# GH10 domain protein (Eubacteriales): nanobody design notes

## The starting design and how it sits

The target was a GH10 domain-containing protein from Eubacteriales; the GH10 family is best known for enzymes that cut xylan. The binder was a nanobody of 124 residues, counted here sequentially along the chain rather than by an antibody numbering scheme. Nothing below was measured: the structures and the effects on binding are all computed.

Target sequence: MRSKVKLFYNDYNTYLVSDDIVTMIKFVNQNGKICDGVGMQSHLDVHWPDANYIGNTIDKFKNAGFEIQITELDATINAMQSRYTLQDQANYYYSIIKMLKQKKQGGANITGVTFWGLSDQVSWRASGQPLLFSQLGVKKAAYDAVIHAMK

Starting nanobody: QVQLVESGGSLVQPGGSLRLSCAASGRIFSRLVAGWFRQAPGKEREFVAAIVPTGSFTNYADSAKGRFTLSRDNTKNTVYLQMNSLKPDDTAVYYCAASLRNYLNDDLGTVDYWGQGTQVTVSS

Predicted complex (target, then binder):
Amino acid sequence: MRSKVKLFYNDYNTYLVSDDIVTMIKFVNQNGKICDGVGMQSHLDVHWPDANYIGNTIDKFKNAGFEIQITELDATINAMQSRYTLQDQANYYYSIIKMLKQKKQGGANITGVTFWGLSDQVSWRASGQPLLFSQLGVKKAAYDAVIHAMK
Amino acid sequence: QVQLVESGGSLVQPGGSLRLSCAASGRIFSRLVAGWFRQAPGKEREFVAAIVPTGSFTNYADSAKGRFTLSRDNTKNTVYLQMNSLKPDDTAVYYCAASLRNYLNDDLGTVDYWGQGTQVTVSS
């Protein structure tokens, strides 16, 4: 019960600085384990990054022996004035969740995925429609894609 | 903290070319979506172009497609807007912008960092 509280280093766009994060966590832990793992915020967009790019980063954290959580997942369709559809978003979410499942099956210590909000209407990136519900109780195609990818 | 400083704005003839530069302070700039907006006299500030942190993907407003090219050099902490085939309608103050949220579009409220602007004038 009062088992140890786990501490995670949480950061955005971790796929761009993954080697630096590994170095920093190892430095922090050099005199005894303090940081248990890495949180990948994962505020994404359907045009970039793709699942393979993120998966390479997960491999680096796995190989460093870190526990991994996806902590703030959302994925916009209108960042950079792009013209992606809700079906493109569903396909993107499918690819991300399927990749995460495959990495976990392959031994990556992925222990959680947290979506960053209830619905698009209350999202910090609302105009990008980034979540699985458009409004309270109204599912998007992305919701079904996530469920499908988990099967 | 990021500070953005634009340069390269000048007076050019129609059909001419300019290259705008945006030099950034702060090492986090290479982790940000960056881009350009512009504001003509009496008009609202509008999206021109944006580029992902790696430089591997860019998107352009319809008015810029085919004429403008956005690139970045993260070793110099700088983004560039090459503007070709300039028209009088391109006359504006051009602003460098960056976002912590992977989010630069026509919603100006999501821009986290603005430059002070550089004037581009295309004489008729």

In the modelled complex, all three binder loops met the target. In CDR1, Arg31 formed a salt bridge with the target's Asp11 and lay against Tyr12 and Val17. CDR2 covered a greasy patch: the binder's Val52, Pro53, Thr54 and Phe57 rested variously on the target's Leu16, His47, Trp48 and Met80, while Asn59 hydrogen-bonded to the backbone of Met80. CDR3 ran along target residues 78 to 81 and reached the loop and helix from Trp124 to Gly128. There Arg101 lay on Trp124, Tyr103 sat among Thr76, Arg125, Ser127 and Gly128, and Leu104 paired backbone to backbone with Met80.

Each step below made one mutation in the current lead, which at first was this starting design.

## Step 1: Ser30→Asp

Ser30 is in CDR1, beside Arg31. It was at the edge of the interface, only just within reach of the target's Leu16. The mutation swapped a small polar side chain for a negatively charged one.

It was disfavored by the calculation, and the starting design stayed the lead. Asp30 could not be placed with confidence, so the contacts do not explain the loss. One possibility is that a negative charge beside Arg31 weakened that residue's attraction to the target's Asp11.

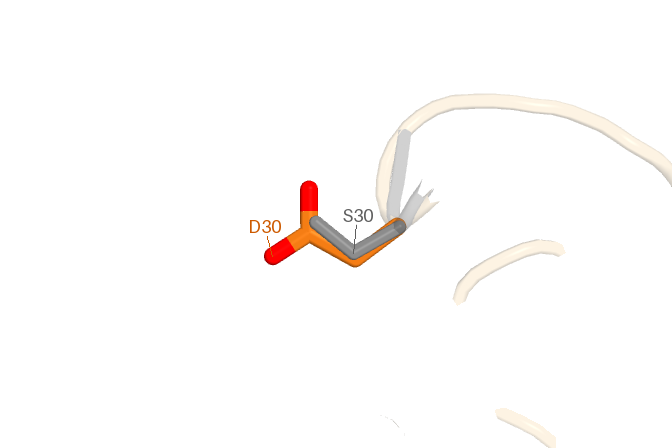
Ser30→Asp, with the old side chain in gray and the new one in orange; no target residue, which would be blue, lies close enough to be drawn. Throughout, dashed lines are the polar contacts of just the one model drawn; the text follows the consensus of the predictions, so the two can differ.

## Step 2: Tyr103→Lys

Tyr103, in CDR3, packed against the target's Thr76, Arg125 and Gly128. Its side chain also hydrogen-bonded to Ser127 and to the backbone of Gly128. Lysine replaced the aromatic ring with a flexible, positively charged chain.

Computed binding was essentially unchanged, and the lead was kept. Lys103 held the hydrogen bond to Ser127 and lay against Ala79, but lost the other contacts. Tyrosine's wider set of contacts apparently added little here.

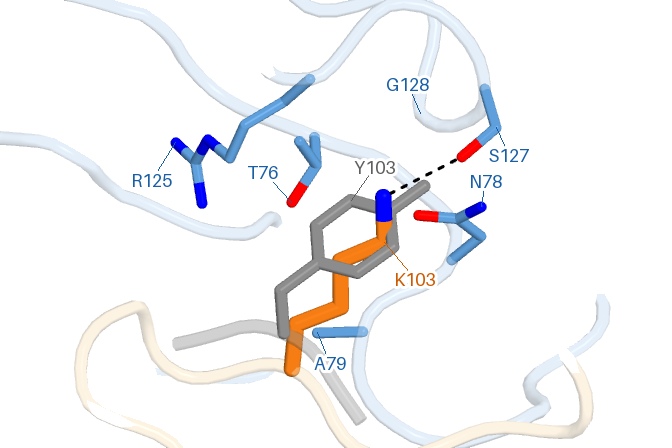
Tyr103→Lys beside the target's Thr76, Ala79, Arg125, Ser127 and Gly128.

## Step 3: Val52→Ser

Val52, in CDR2, packed on the target's Trp48 and Met80. Serine is smaller and polar, so this mutation removed greasy surface from the middle of the patch.

The variant scored level with the current lead, which was not replaced. Ser52 made no lasting contact with the target, and the binder's Asn59 no longer packed on Met80. Neighboring CDR2 residues may have covered enough of the patch to make up for it.

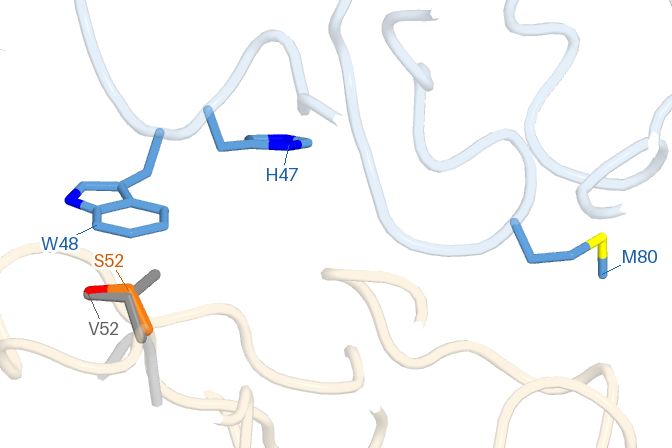
Val52→Ser near the target's His47, Trp48 and Met80.

## Step 4: Asn105→Gln

Asn105 is in CDR3, where its side chain hydrogen-bonded to the backbone of the target's Asn78 and packed on Gln81. Glutamine carries the same amide group on a chain one carbon longer.

The mutation was predicted to impair binding, so the lead stood. Gln105 hydrogen-bonded to the side chains of Asn78 and Ser127 instead, and its packing on Gln81 was gone. The new bonds did not make up the difference, perhaps because the longer side chain fits less well in this tight stretch.

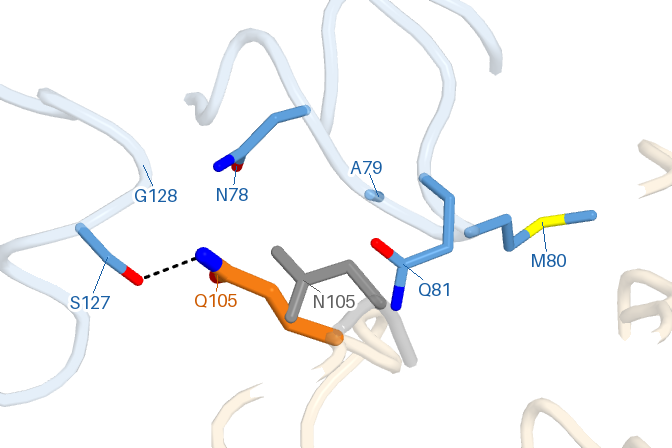
Asn105→Gln facing the target's Asn78, Gln81 and Ser127.

## Step 5: Leu104→Arg

Leu104 sits in the middle of CDR3. Its listed contact was made by its backbone, which hydrogen-bonded to the backbone of the target's Met80. The mutation put a long, positively charged side chain in place of a compact greasy one.

Computed binding went down, and the design before it remained the lead. Arg104 had no reliable modelled position, so its contacts cannot be read. Its bulk and charge may have been hard to accommodate where the loop runs close to the target.

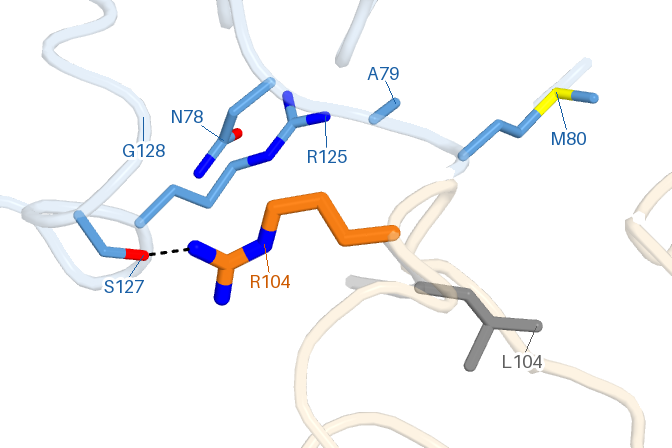
Leu104→Arg with the target's Asn78, Ala79, Met80 and Arg125 nearby.

## Step 6: Arg101→Leu

Arg101, in CDR3, lay against the target's Trp124, and its backbone hydrogen-bonded to Arg125. Leucine kept a fair-sized side chain but gave up the positive charge.

The calculation saw no real difference, and the lead did not change. Leu101 still packed on Trp124, although the backbone bond to Arg125 was no longer present. Contact with the tryptophan seems not to have needed the charge.

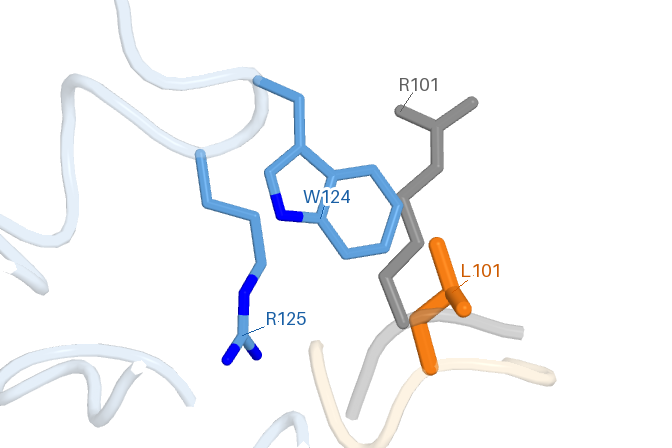
Arg101→Leu against the target's Trp124 and Arg125.

## Step 7: Asp106→Glu

Asp106, late in CDR3, packed on the target's Gln81 and hydrogen-bonded to it through its own backbone. Glutamate has the same charge on a longer side chain.

This variant matched the current lead without displacing it. Glu106 made only marginal contact with Gln81, and the backbone bond was missing. The local contacts at this position therefore appear to carry little weight in the prediction.

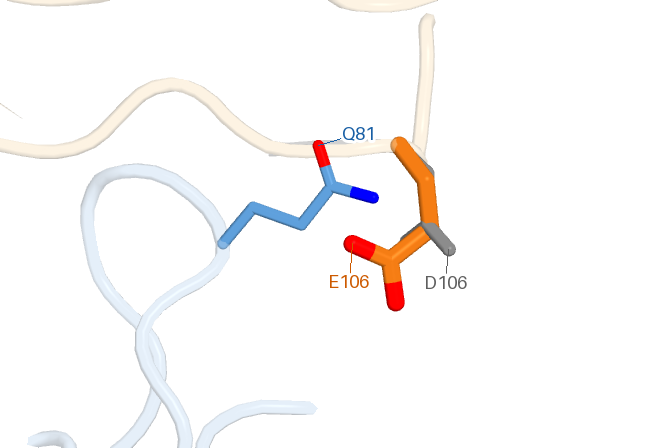
Asp106→Glu next to the target's Gln81.

## Step 8: Val33→Ile

Val33, in CDR1, came only within the fringe of the target's Met80. Isoleucine is also greasy and branched, but one carbon larger.

The mutation was favored by the calculation, and the Ile33 design became the current lead. Ile33 now packed on Met80. Elsewhere, Leu104 gained a backbone pairing with Ala79, and Asp107 packed on Ser127. The likely reason is the extra greasy contact with the methionine.

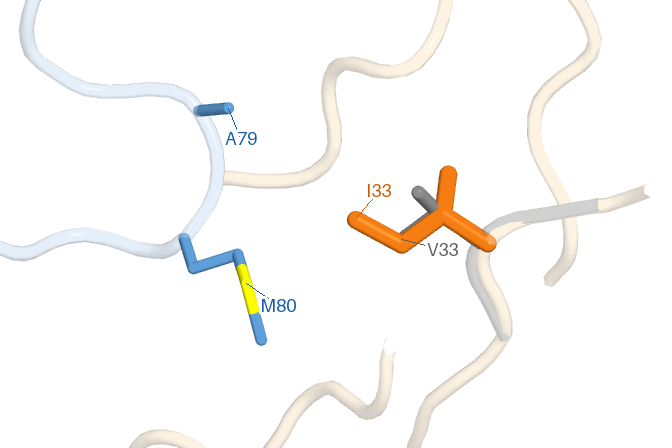
Val33→Ile beside the target's Ala79 and Met80.

## Step 9: Thr54→Tyr

Thr54, in CDR2, had light contact with the target's Leu16, Trp48 and Tyr53. Tyrosine offered a large aromatic ring in its place.

The result scored below the current lead, and Thr54 was retained. Tyr54 packed on Leu16, and three CDR3 residues, Arg101, Asn102 and Tyr103, gained hydrogen bonds. These gains do not account for the loss; the bulky ring may simply have been a poor fit.

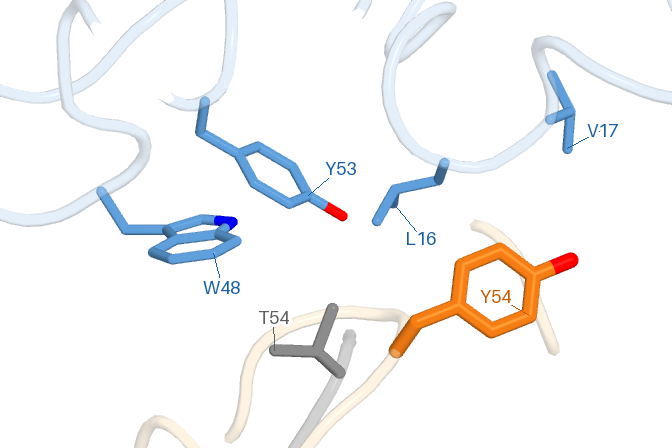
Thr54→Tyr near the target's Leu16, Val17, Trp48 and Tyr53.

## Step 10: Tyr103→Glu

In the Ile33 lead, Tyr103 packed on the target's Thr76, Ala79, Arg125 and Gly128, and hydrogen-bonded to Ser127 and to the backbone of Gly128. Glutamate brought a negative charge close to the positively charged Arg125.

Computed binding held steady, so the lead was unchanged. Glu103 formed a salt bridge with Arg125 and packed on Ala79, but the hydrogen bonds to Ser127 and Gly128 were lost. The new charge pairing may roughly have offset what the tyrosine had supplied.

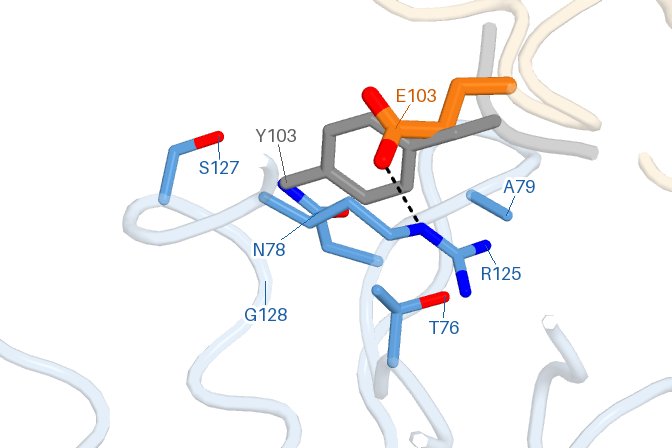
Tyr103→Glu with the target's Thr76, Ala79, Arg125, Ser127 and Gly128.

## Step 11: Asn102→Thr

Asn102, in CDR3, packed on the target's Trp48, and its side chain hydrogen-bonded to the backbone of His43. Threonine is still polar, but it has a hydroxyl and a methyl group where asparagine has an amide.

The mutation was predicted to impair binding and was not carried forward. The whole modelled pose shifted: Thr102 packed on Leu44, Trp48 and Pro49, while the binder's Arg31 lost its salt bridge with Asp11 and turned to Leu16. Losing that charge pairing is a plausible part of the cost.

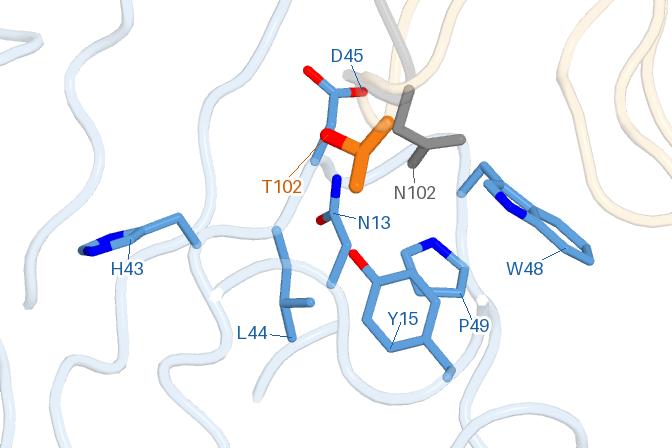
Asn102→Thr, with the old binder laid onto the new pose, near the target's His43, Leu44, Trp48 and Pro49.

## Step 12: Val52→Ile

Val52 in the lead still packed on the target's Trp48 and Met80. Isoleucine made the side chain slightly larger without changing its greasy character.

The score barely moved, and Val52 stayed in the lead. Ile52 touched the same two residues. Asn102 gained a hydrogen bond to Asn13, while Leu104 lost its backbone pairing with Ala79. The added carbon reached nothing new, which fits the flat result.

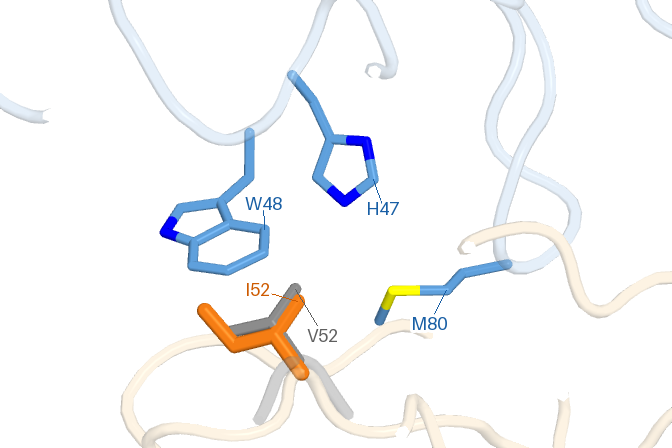
Val52→Ile over the target's His47, Trp48 and Met80.

## Step 13: Phe57→Asp

Phe57, in CDR2, packed on the target's His47 and Met80. The mutation exchanged a large aromatic side chain for a short, negatively charged one.

Computed binding went up, and the design with Ile33 and Asp57 took over as the current lead. Asp57 itself made only slight contact with His47, Trp48 and Met80. In CDR3, Tyr103 gained a hydrogen bond to the backbone of Ser127, and Leu104 paired with the backbone of Met80. A negative charge near His47, which can carry a positive one, may have helped.

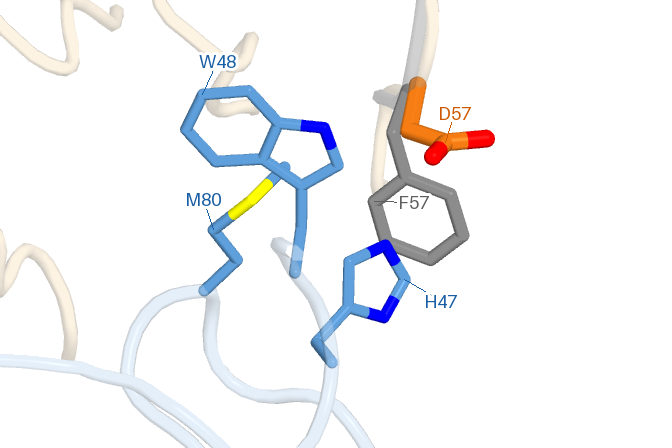
Phe57→Asp facing the target's His47, Trp48 and Met80.

## Step 14: Arg101→Asn

Arg101 packed on the target's Trp124 and Arg125, with a backbone hydrogen bond to Arg125. Asparagine is polar but much shorter, and uncharged.

The calculation strongly disfavored this variant, and Arg101 was kept. Asn101 hydrogen-bonded to Arg125 and packed on it, but no longer reached Trp124. Contacts with Met80 from Ile33, Val52 and Asn59 also disappeared. The short side chain's failure to cover the tryptophan is a likely contributor.

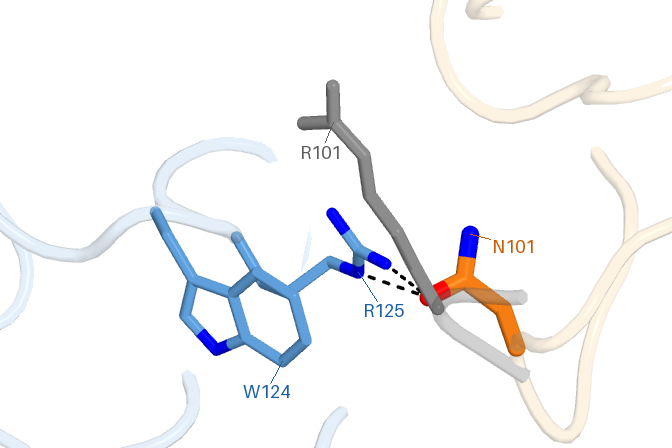
Arg101→Asn beside the target's Trp124 and Arg125.

## Step 15: Tyr103→Leu

Tyr103 now packed on the target's Thr76, Ala79 and Gly128, and hydrogen-bonded to Ser127 and to the backbones of Ser127 and Gly128. Leucine could make none of those side-chain hydrogen bonds.

The mutation was predicted to improve binding, and Leu103 joined Ile33 and Asp57 in the lead. It packed on Thr76, Ala79 and Arg125. Asn105 gained hydrogen bonds to Asn78 and Ser127, whereas Asn102 and Asp106 each lost one. A compact greasy side chain probably suits the surface around Ala79.

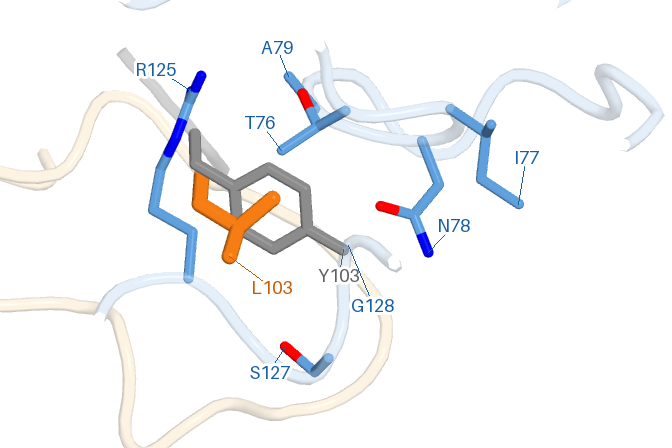
Tyr103→Leu among the target's Thr76, Ala79, Arg125, Ser127 and Gly128.

## Step 16: Asp57→Leu

Asp57 packed on the target's His47. Leucine restored a greasy side chain at this position, though not an aromatic one.

The variant scored below the current lead, so Asp57 remained. Leu57 packed on both His47 and Met80, yet the broader contact brought no predicted benefit. As with the earlier phenylalanine, the greasy side chain ranked beneath aspartate, which fits a role for negative charge near His47.

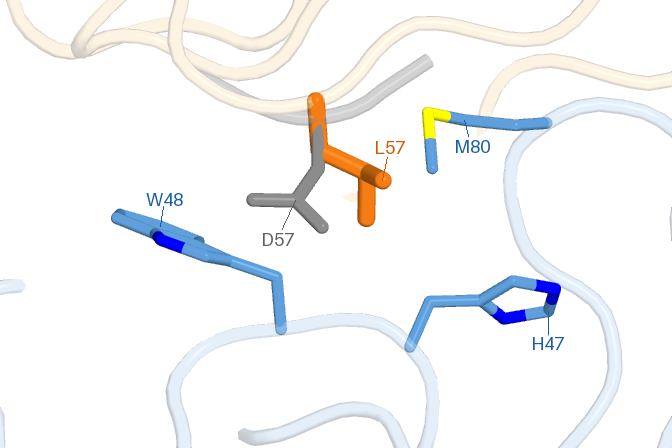
Asp57→Leu near the target's His47, Trp48 and Met80.

## Step 17: Leu103→Glu

Leu103 packed on the target's Thr76, Ala79 and Arg125. Glutamate again set a negative charge near Arg125, this time in place of leucine.

Computed binding went down sharply, and Leu103 was retained. Glu103 formed a salt bridge with Arg125, but contact with Thr76 was lost, as were Asn105's side-chain bonds to Asn78 and Ser127. The charge pairing apparently could not repay the lost greasy fit.

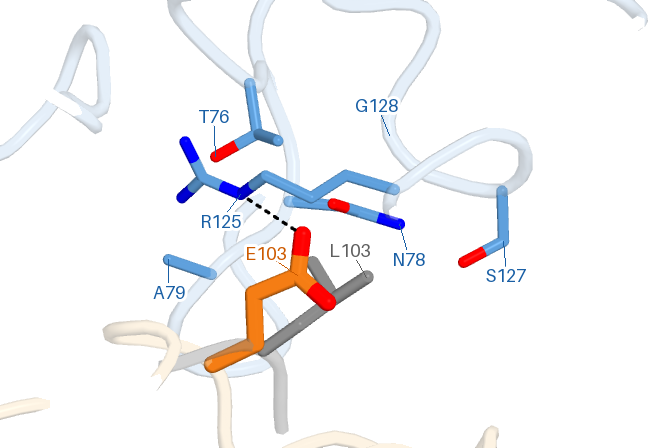
Leu103→Glu with the target's Thr76, Ala79, Arg125 and Ser127.

## The final design

The best design overall was the last lead, carrying Val33→Ile, Phe57→Asp and Tyr103→Leu. It was predicted to bind far better than the starting nanobody, and its modelled interface was confident.

Final nanobody: QVQLVESGGSLVQPGGSLRLSCAASGRIFSRLIAGWFRQAPGKEREFVAAIVPTGSDTNYADSAKGRFTLSRDNTKNTVYLQMNSLKPDDTAVYYCAASLRNLLNDDLGTVDYWGQGTQVTVSS

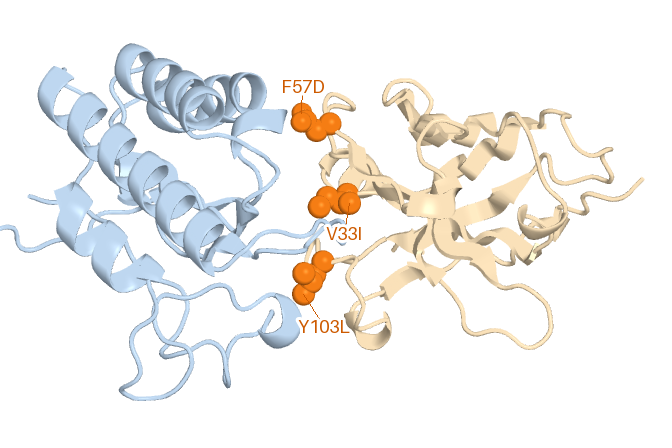
The whole final complex, with the target in pale blue, the binder in pale orange, and the side chains at 33, 57 and 103 as orange spheres.

## What this target wants from a binder

The predictions favor a greasy side chain at binder position 33, large enough to rest on the target's Met80; isoleucine did this better than valine. At 57, they favor aspartate near His47 over either phenylalanine or leucine. At 103, leucine against Thr76 and Ala79 is preferred. Tyrosine, lysine and glutamate were near equals there in earlier leads, and a salt bridge to Arg125 did not make glutamate competitive with leucine.

Position 101 needs a side chain that can cover Trp124. Arginine and leucine both managed it, though they were compared only in the starting design; asparagine, tried in a later lead, did not. Asparagine is the better choice at 102 and 105, where even close relatives cost predicted binding. Arg31 was never varied, but its salt bridge with Asp11 persists in the final model and is worth keeping.

Position 52 tolerates serine, valine or isoleucine, and 106 accepts aspartate or glutamate, so neither looks like a promising place for large gains. The predictions advise against a negative charge at 30, a bulky ring at 54 and a long charged side chain at 104. More broadly, an added contact or hydrogen bond was no guarantee of a better score: fit with the surrounding surface seemed to matter more.